Antibody mutations against a PadR-like transcriptional regulator

The target was a transcriptional regulator of the PadR-like family: MSKIPELTTAEQQTLLAIMIQHPNAYGVSIRDEIKKRTDREYSFGSIYAVLERLEDRGLISSREGEATAARGGRKKQYFAITGPGQLALQASLRALDAMRDGLEIEGASA

The starting antibody Fv, numbered sequentially along each chain, was: VH: QVQLQESGPGLVKPSETLSLTCTVSGFSASSYDWHWVRQAPGKGLEWLGVIYLLGITIYNTPFTSRLTISVDTSKNQFSLKLSSVTAADTAVYYCARQDISSFDHWGQGTLVTVSS VL: EIVLTQSPDFQSVTPKEKVTITCRASQSVERDLHWYQQKPDQSPKLLIKHASELASGIPSRFSGSGSGTDFTLTINSLEAEDAATYYCQQSYLFPWTFGQGTKLEIK

Predicted starting complex, target first:
Amino acid sequence: MSKIPELTTAEQQTLLAIMIQHPNAYGVSIRDEIKKRTDREYSFGSIYAVLERLEDRGLISSREGEATAARGGRKKQYFAITGPGQLALQASLRALDAMRDGLEIEGASA
Amino acid sequence: QVQLQESGPGLVKPSETLSLTCTVSGFSASSYDWHWVRQAPGKGLEWLGVIYLLGITIYNTPFTSRLTISVDTSKNQFSLKLSSVTAADTAVYYCARQDISSFDHWGQGTLVTVSS
Amino acid sequence: EIVLTQSPDFQSVTPKEKVTITCRASQSVERDLHWYQQKPDQSPKLLIKHASELASGIPSRFSGSGSGTDFTLTINSLEAEDAATYYCQQSYLFPWTFGQGTKLEIK
């Protein structure tokens, strides 16, 4: 717990999308949420690559949803942010806020 | 020095909406994540939900249809609304600040009784 | 959701004894497990964060250990003021959950 992982832009956006869609975040819905909010359209391959990296780093966990005949018996994979993922995301956003600090001072007119 | 104080009606009628406010002093409401936790008389602690980054809220499963957590940064307050209450919602309600991943500051708690 | 089971539910203890309380998670929470003390008619107070890190202002007789699914809170020399209910809490996955509590009383 002594080192907080760094996050790429895609990783930050994916973690945020997972939080927004909790508890039912899955690959399609994550991609669609990012597109809706940022107009950035990741391919599904890119989203699944990001999800795999996040899971390998312990920043998200996955569970299988129930299989149904309507989906050909395939189970849907849902994702949830973990404690380490929450910490990494907070650190990333806090770092951005620190960089913005001087830019938010109003009334300064020299 | 951070201080948290819950306020709101101590008595709410069944089927109505329970509404509480947590007033925060000593910091900006946008610097931390804010939680509500409750404790029924003689029972354990129950996590209700959080308001997070960019206004993101996450609620405990039984409350997803009834609970709203919001923040008013201009008043340095955050609020809880729980609709359609029953006697099972009688509890002491706490607001709490998340620092990193634990609750480092708690309000004093306010008892809300749901009774006709 | 992650269930935290504390043991024991209740313990009557003599001052200066060593007390051990356990918390078992239904699945791994890594080290995202925290301990709180609650005295009657008071708000909970953070004792231990991230399994083993002592919170600010907490006496060194309190310690925590564990990772994954099995965690322990230890009071190495119980004092009368330590009579309280103790809760573990996980922040690994939503919904965040608490253990059912362990009440300590002085004999």

Every structure and outcome here was computed, and no binding was measured.

The first mutant carried VL D32Y in CDR-L1, where the aspartate only grazed target Gly83 and Pro84. It was a far better predicted binder and became the incumbent, the design on which further mutations were built. Tyrosine lay against both residues and reached target Met1 and Leu87. In this background, its broad ring probably covered a nonpolar patch that the aspartate had left open.

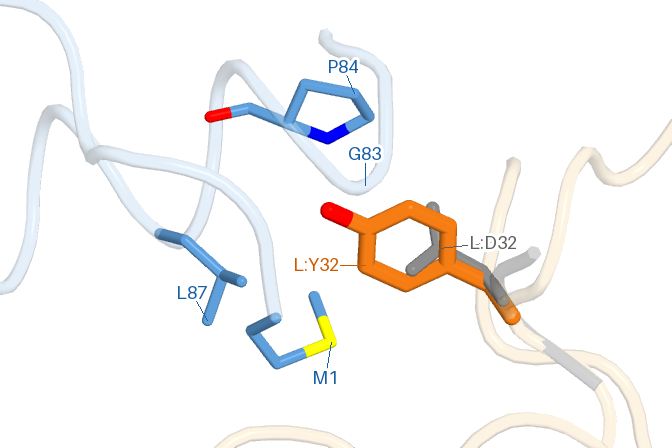
VL D32Y, with the old side chain in gray, the new one in orange, and target Met1, Gly83, Pro84 and Leu87 in blue. Dashes in these pictures mark polar contacts in a single prediction; only those that persist from model to model count as bonds in the text.

VL Y92V changed a CDR-L3 tyrosine that rested on target Thr82 and Pro84 and shared a backbone-to-backbone hydrogen bond with Gly83. The result was a poorer predicted binder, and tyrosine stayed. Valine kept the hydrogen bond but lost the packing, while several contacts elsewhere shifted. It was probably too short to replace the ring.

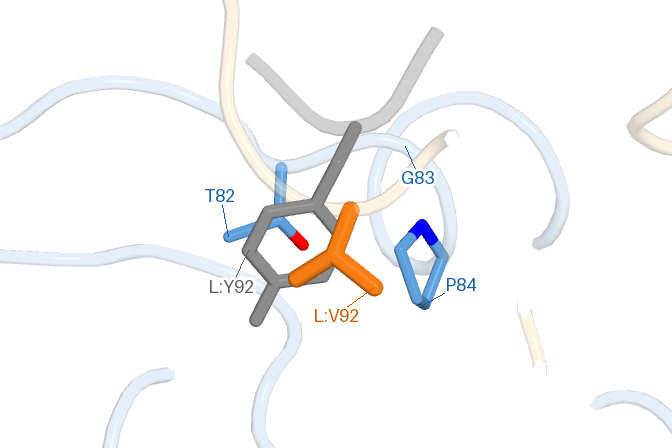
VL Y92V beside target Thr82, Gly83 and Pro84.

In CDR-H2, VH I56L replaced an isoleucine that sat against target Met19 and Ile20. Predicted binding was about the same, so the incumbent stood. Leucine touched the same pair, suggesting that either aliphatic shape suited this hydrophobic spot, although VH Tyr52 lost its hydrogen bond to target Gln86.

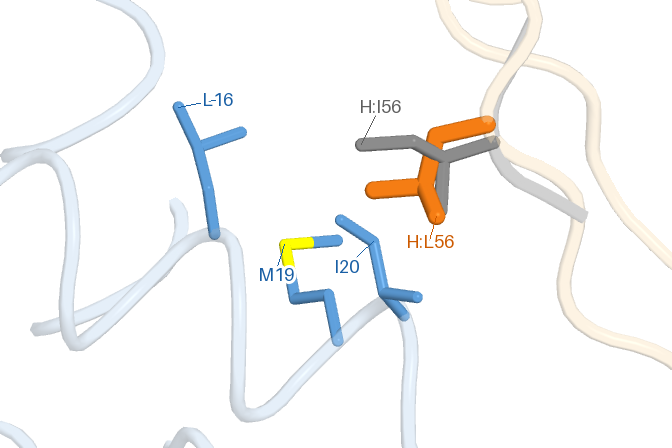
VH I56L with target Leu16, Met19 and Ile20.

VH I100D put a charge in CDR-H3, where the isoleucine had leaned on target Leu87. This mutant was a better predicted binder and took over as the incumbent. Aspartate still touched Leu87, and the hydrogen bond from VH Tyr52 to target Gln86 disappeared, so the contacts did not explain the gain.

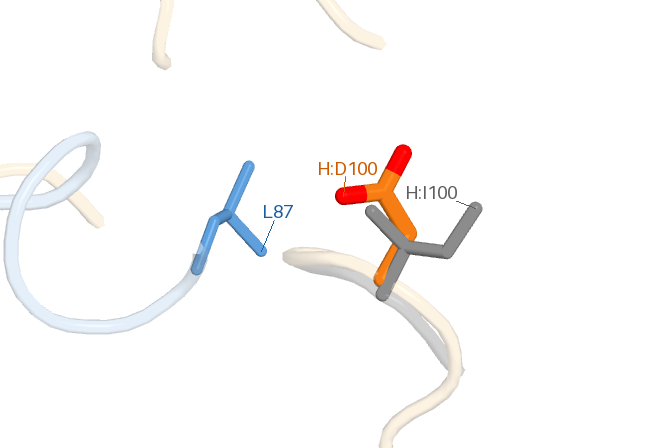
VH I100D next to target Leu87.

VL Y32I exchanged the ring covering target Gly83, Pro84 and Leu87 for a branched aliphatic side chain. That made a far poorer predicted binder, which was set aside. Isoleucine only brushed Pro84, though VH Tyr52 regained its bond to target Gln86. Hydrophobicity alone seemed insufficient here, perhaps because a branched side chain could not lie flat on the patch.

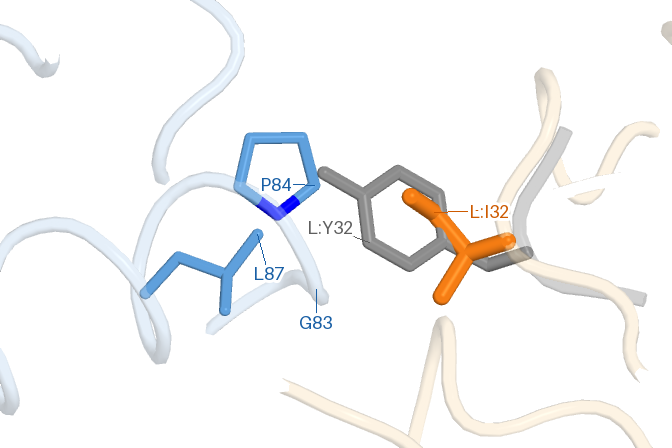
VL Y32I near target Gly83, Pro84 and Leu87.

In CDR-H1, VH D33I removed an aspartate that hydrogen-bonded to target Gln90. The mutant was a better predicted binder and became the incumbent. Isoleucine packed against Gln90, VH Leu53 and Leu54 gained contact with target Leu93, and VH Asp100 formed a backbone hydrogen bond to Gln90. An uncharged side chain may have been cheaper to bury, letting the neighbouring loops settle against the target helix.

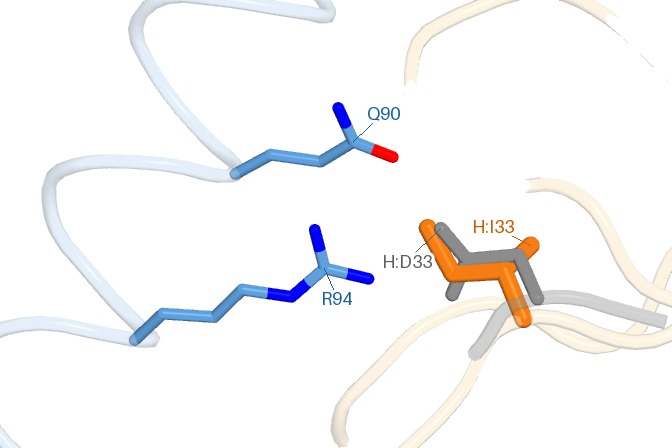
VH D33I with target Gln90 and Arg94.

VH I56Y placed an aromatic ring where isoleucine met target Met19 and Ile20. It gave a poorer predicted binder and was dropped. Tyrosine kept Ile20 and reached target Arg37, with both packing and a hydrogen bond, but it let go of Met19. Since isoleucine and leucine both held that methionine, the hydrophobic contact was probably worth more than the new polar one.

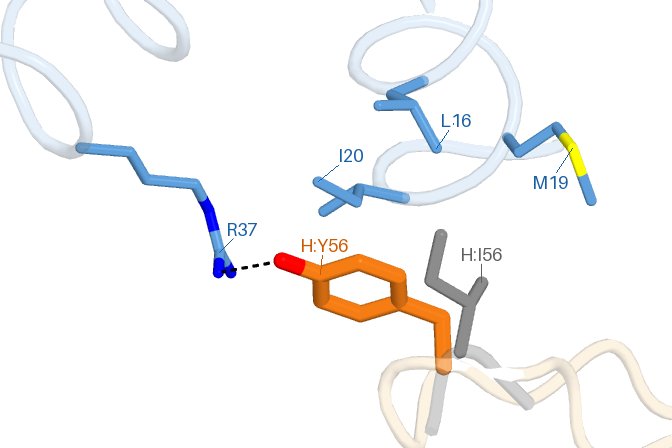
VH I56Y among target Leu16, Met19, Ile20 and Arg37.

VL Y32D restored the starting aspartate in place of the tyrosine lying on target Gly83, Pro84 and Leu87. The mutant was a comparable predicted binder, and the incumbent kept its tyrosine. Aspartate again made only glancing contact with Gly83 and Pro84, which left unexplained why a swap that had mattered so much before now mattered so little. The two VH mutations adopted since then may have reduced the reliance on this ring.

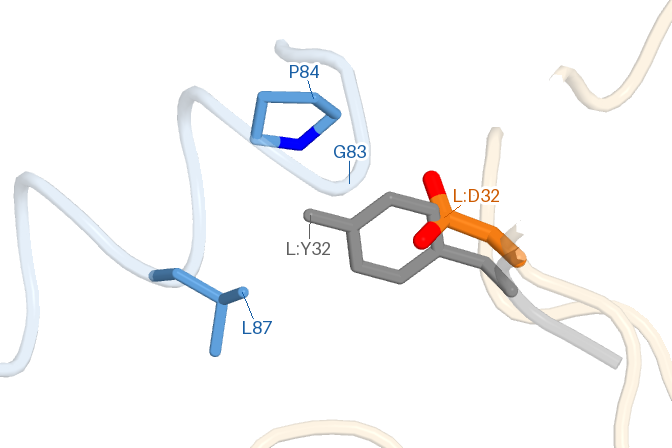
VL Y32D beside target Gly83, Pro84 and Leu87.

VH S31R lengthened a CDR-H1 serine that just reached target Arg94. Predicted binding hardly moved, and serine was retained. The arginine formed salt bridges with target Asp97 and Asp101. Such pairs often give little net benefit, because the charges must shed water and a flexible side chain must hold still, and that may have applied here.

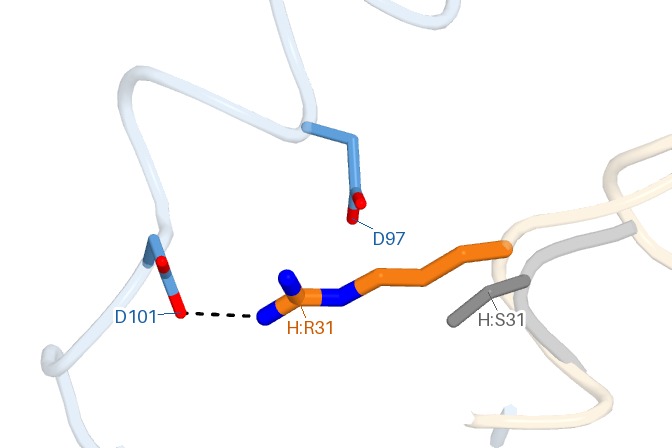
VH S31R with target Asp97 and Asp101.

VL Y92F took the hydroxyl off a tyrosine that contacted target Thr82 and Pro84 and had backbone hydrogen bonds with Gly83 and, by now, Gln86. This was neither a better nor a poorer predicted binder, so nothing was carried forward. Phenylalanine preserved everything but the Gln86 bond, suggesting that the ring mattered and the hydroxyl was dispensable.

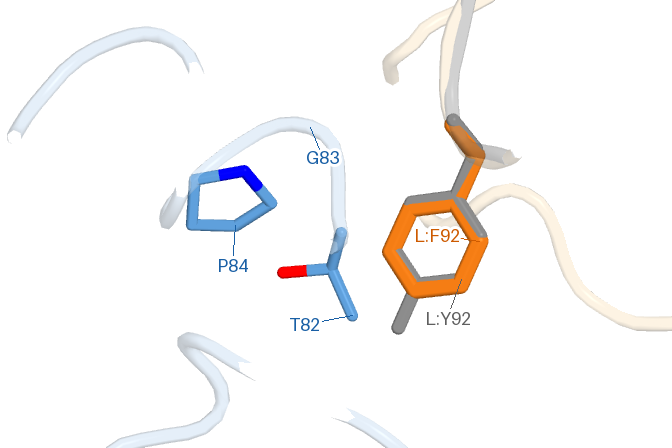
VL Y92F alongside target Thr82, Gly83 and Pro84.

With VL Y32K, a flexible, positively charged side chain replaced the ring on target Gly83, Pro84 and Leu87. The mutant was a far poorer predicted binder and was discarded. It could not be placed reliably on the target, so there were no new contacts to interpret. Aspartate had been tolerated in the same background, which pointed to a problem with lysine itself beyond the loss of the ring.

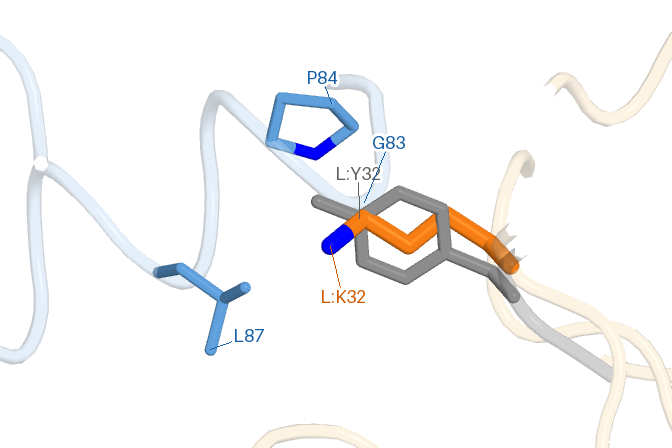
VL Y32K with target Gly83, Pro84 and Leu87.

VL Y92S put a small polar residue in place of the tyrosine that covered target Thr82 and Pro84 and bonded to Gly83 and Gln86. A far poorer predicted binder resulted, and the incumbent held. The modelled complex was too uncertain to read for contacts. Still, with phenylalanine tolerated, valine poorer and serine much poorer, the position appeared to need a large aromatic surface.

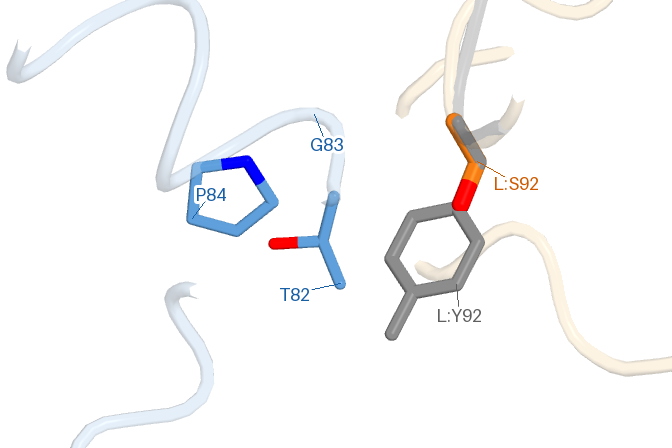
VL Y92S, laid onto the earlier design's pose, with target Thr82, Gly83 and Pro84.

In CDR-H3, VH Q98N shortened a glutamine that skimmed target Gln90. As a predicted binder it was level with the incumbent, which stayed. Asparagine touched Gln90 just as lightly, and VH Asp100 lost its backbone hydrogen bond to that residue. Neither amide seemed to contribute much directly.

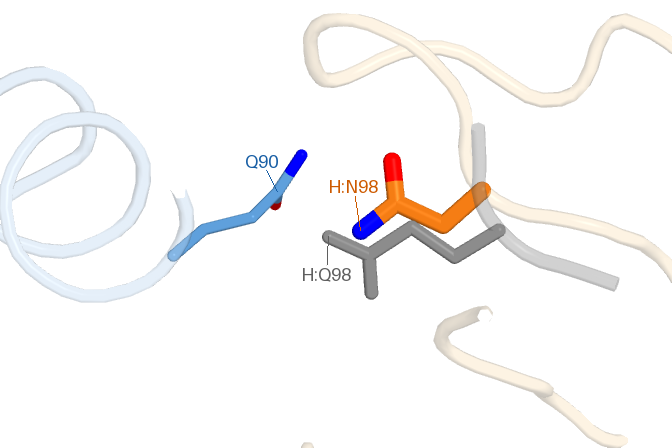
VH Q98N next to target Gln90.

VL F94G removed a CDR-L3 side chain that nestled against target Met19, Ile81 and Gln86. This mutant was a far poorer predicted binder and was not kept. Glycine had no consistent contact with the target. Elsewhere, VH Ile56 slipped off target Ile20 and VL Tyr32 off Gly83, and new VH contacts with target Gln86 and Arg94 did not compensate. The ring had probably served as an anchor, spanning two target helices and a strand.

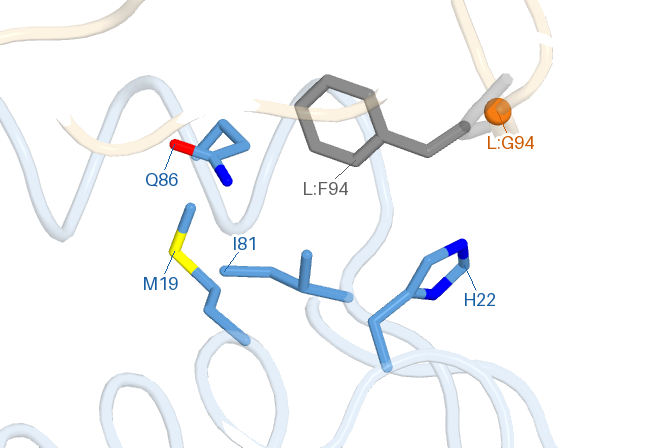
VL F94G among target Met19, His22, Ile81 and Gln86.

VH I33W brought a much larger side chain to the spot where isoleucine rested on target Gln90. The two were similar predicted binders, and isoleucine remained. Tryptophan reached target Met19 and Gln86 and hydrogen-bonded to Gln90, while VH Asp99 gained a salt bridge with target Arg94. Losses may have offset these gains, as VH Leu54 left target Leu93 and VH Asp100 lost its bond to Gln90. The site seemed to accept hydrophobic residues of quite different sizes.

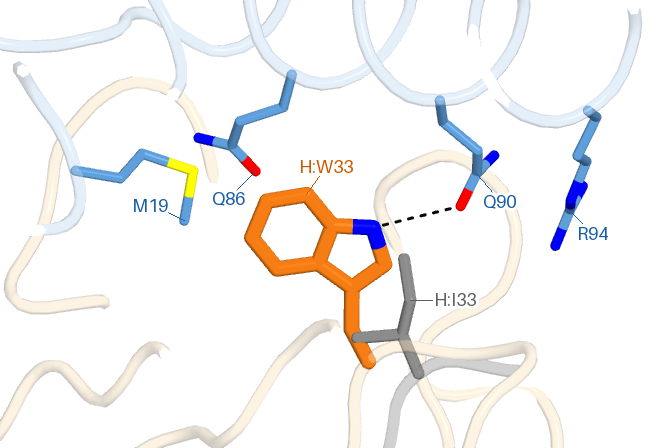
VH I33W with target Met19, Gln86, Gln90 and Arg94.

VH D100S removed the charge from a residue whose contact was now a backbone hydrogen bond to target Gln90. Predicted binding was essentially unchanged, and aspartate stayed. Serine made the same bond. The earlier gain at this position may therefore have come from exchanging isoleucine for something small and polar, with no particular need for a negative charge.

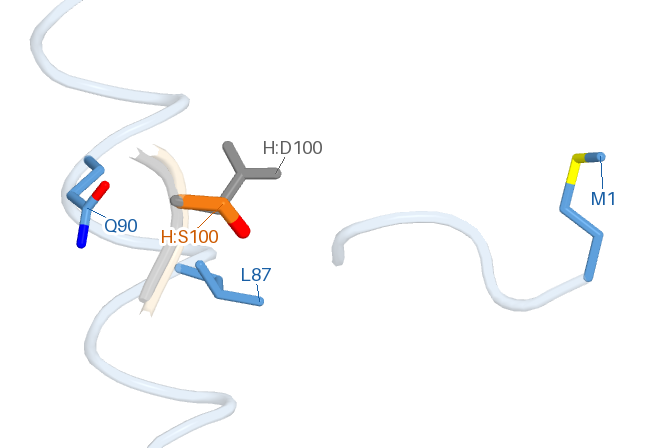
VH D100S near target Met1, Leu87 and Gln90.

VL F94T substituted a short, hydroxyl-bearing side chain for the ring that met target Met19, Ile81 and Gln86. It was a far poorer predicted binder, leaving the incumbent in place. Threonine found a hydrogen bond to target His22 but made none of the ring's contacts, and VL Tyr32 lost its hold on target Gly83 and Leu87. As with glycine, the missing bulk appeared to loosen neighbouring parts of the interface.

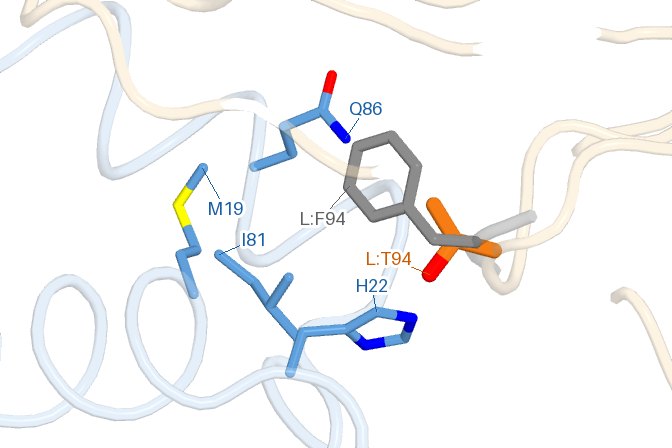
VL F94T beside target Met19, His22, Ile81 and Gln86.

In CDR-H2, VH L53F enlarged a leucine lying against target Gln90 and Leu93. The mutant was about as good a predicted binder as the incumbent and did not replace it. Phenylalanine touched the same two residues while VH Leu54 lost contact with Leu93, so the extra bulk probably just redistributed the packing.

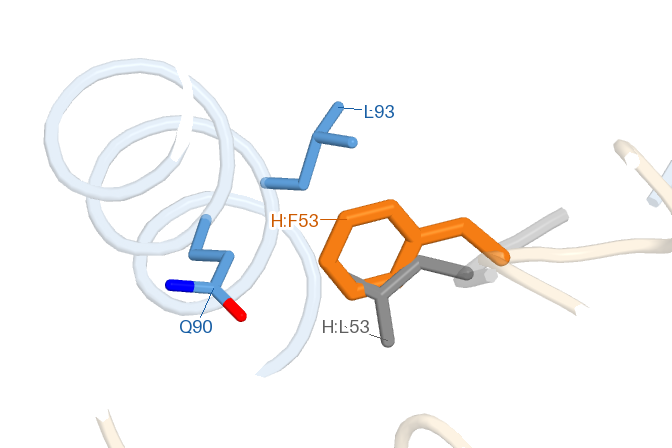
VH L53F with target Gln90 and Leu93.

The best design overall combined VL D32Y, VH I100D and VH D33I. It was a far better predicted binder than the start, and its interface was modelled with confidence. Its sequence was: VH: QVQLQESGPGLVKPSETLSLTCTVSGFSASSYIWHWVRQAPGKGLEWLGVIYLLGITIYNTPFTSRLTISVDTSKNQFSLKLSSVTAADTAVYYCARQDDSSFDHWGQGTLVTVSS VL: EIVLTQSPDFQSVTPKEKVTITCRASQSVERYLHWYQQKPDQSPKLLIKHASELASGIPSRFSGSGSGTDFTLTINSLEAEDAATYYCQQSYLFPWTFGQGTKLEIK

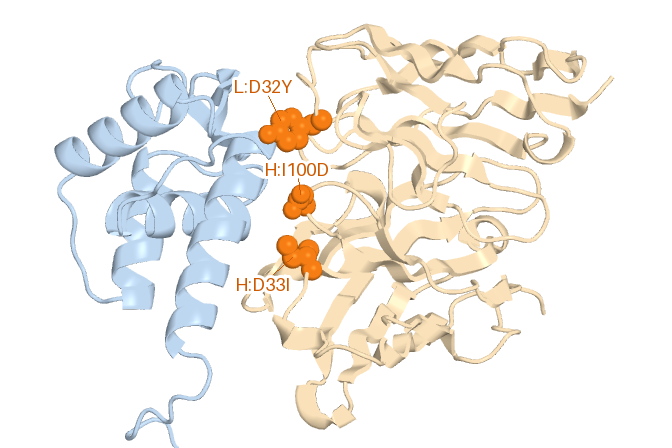
The whole final complex, with the target in pale blue, the binder in pale orange and the side chains that differ from the start as orange spheres.

Against this target, the predictions favored aromatic VL side chains over the stretch from target Ile81 to Leu87, where a strand leads into a helix. The clearest preferences were for Phe94, bridging target Met19, Ile81 and Gln86, and for tyrosine or phenylalanine at VL 92, over target Thr82 and Pro84. Tyrosine was the most dependable choice at VL 32, although aspartate matched it once the VH mutations were in place.

On VH, the predictions favored a hydrophobic residue at position 33 facing target Gln90, leucine or phenylalanine at 53 against target Leu93, isoleucine or leucine at 56 against target Met19 and Ile20, and a small polar residue at 100. VH Tyr52, Leu54 and Ile58 and VL Leu93 also lined the modelled interface but were never varied.

The predictions argued against smaller, nonaromatic side chains at VL 92 and 94, isoleucine or lysine at VL 32, and tyrosine at VH 56. Added salt bridges brought no predicted gain, and new hydrogen bonds did not make up for lost hydrophobic packing.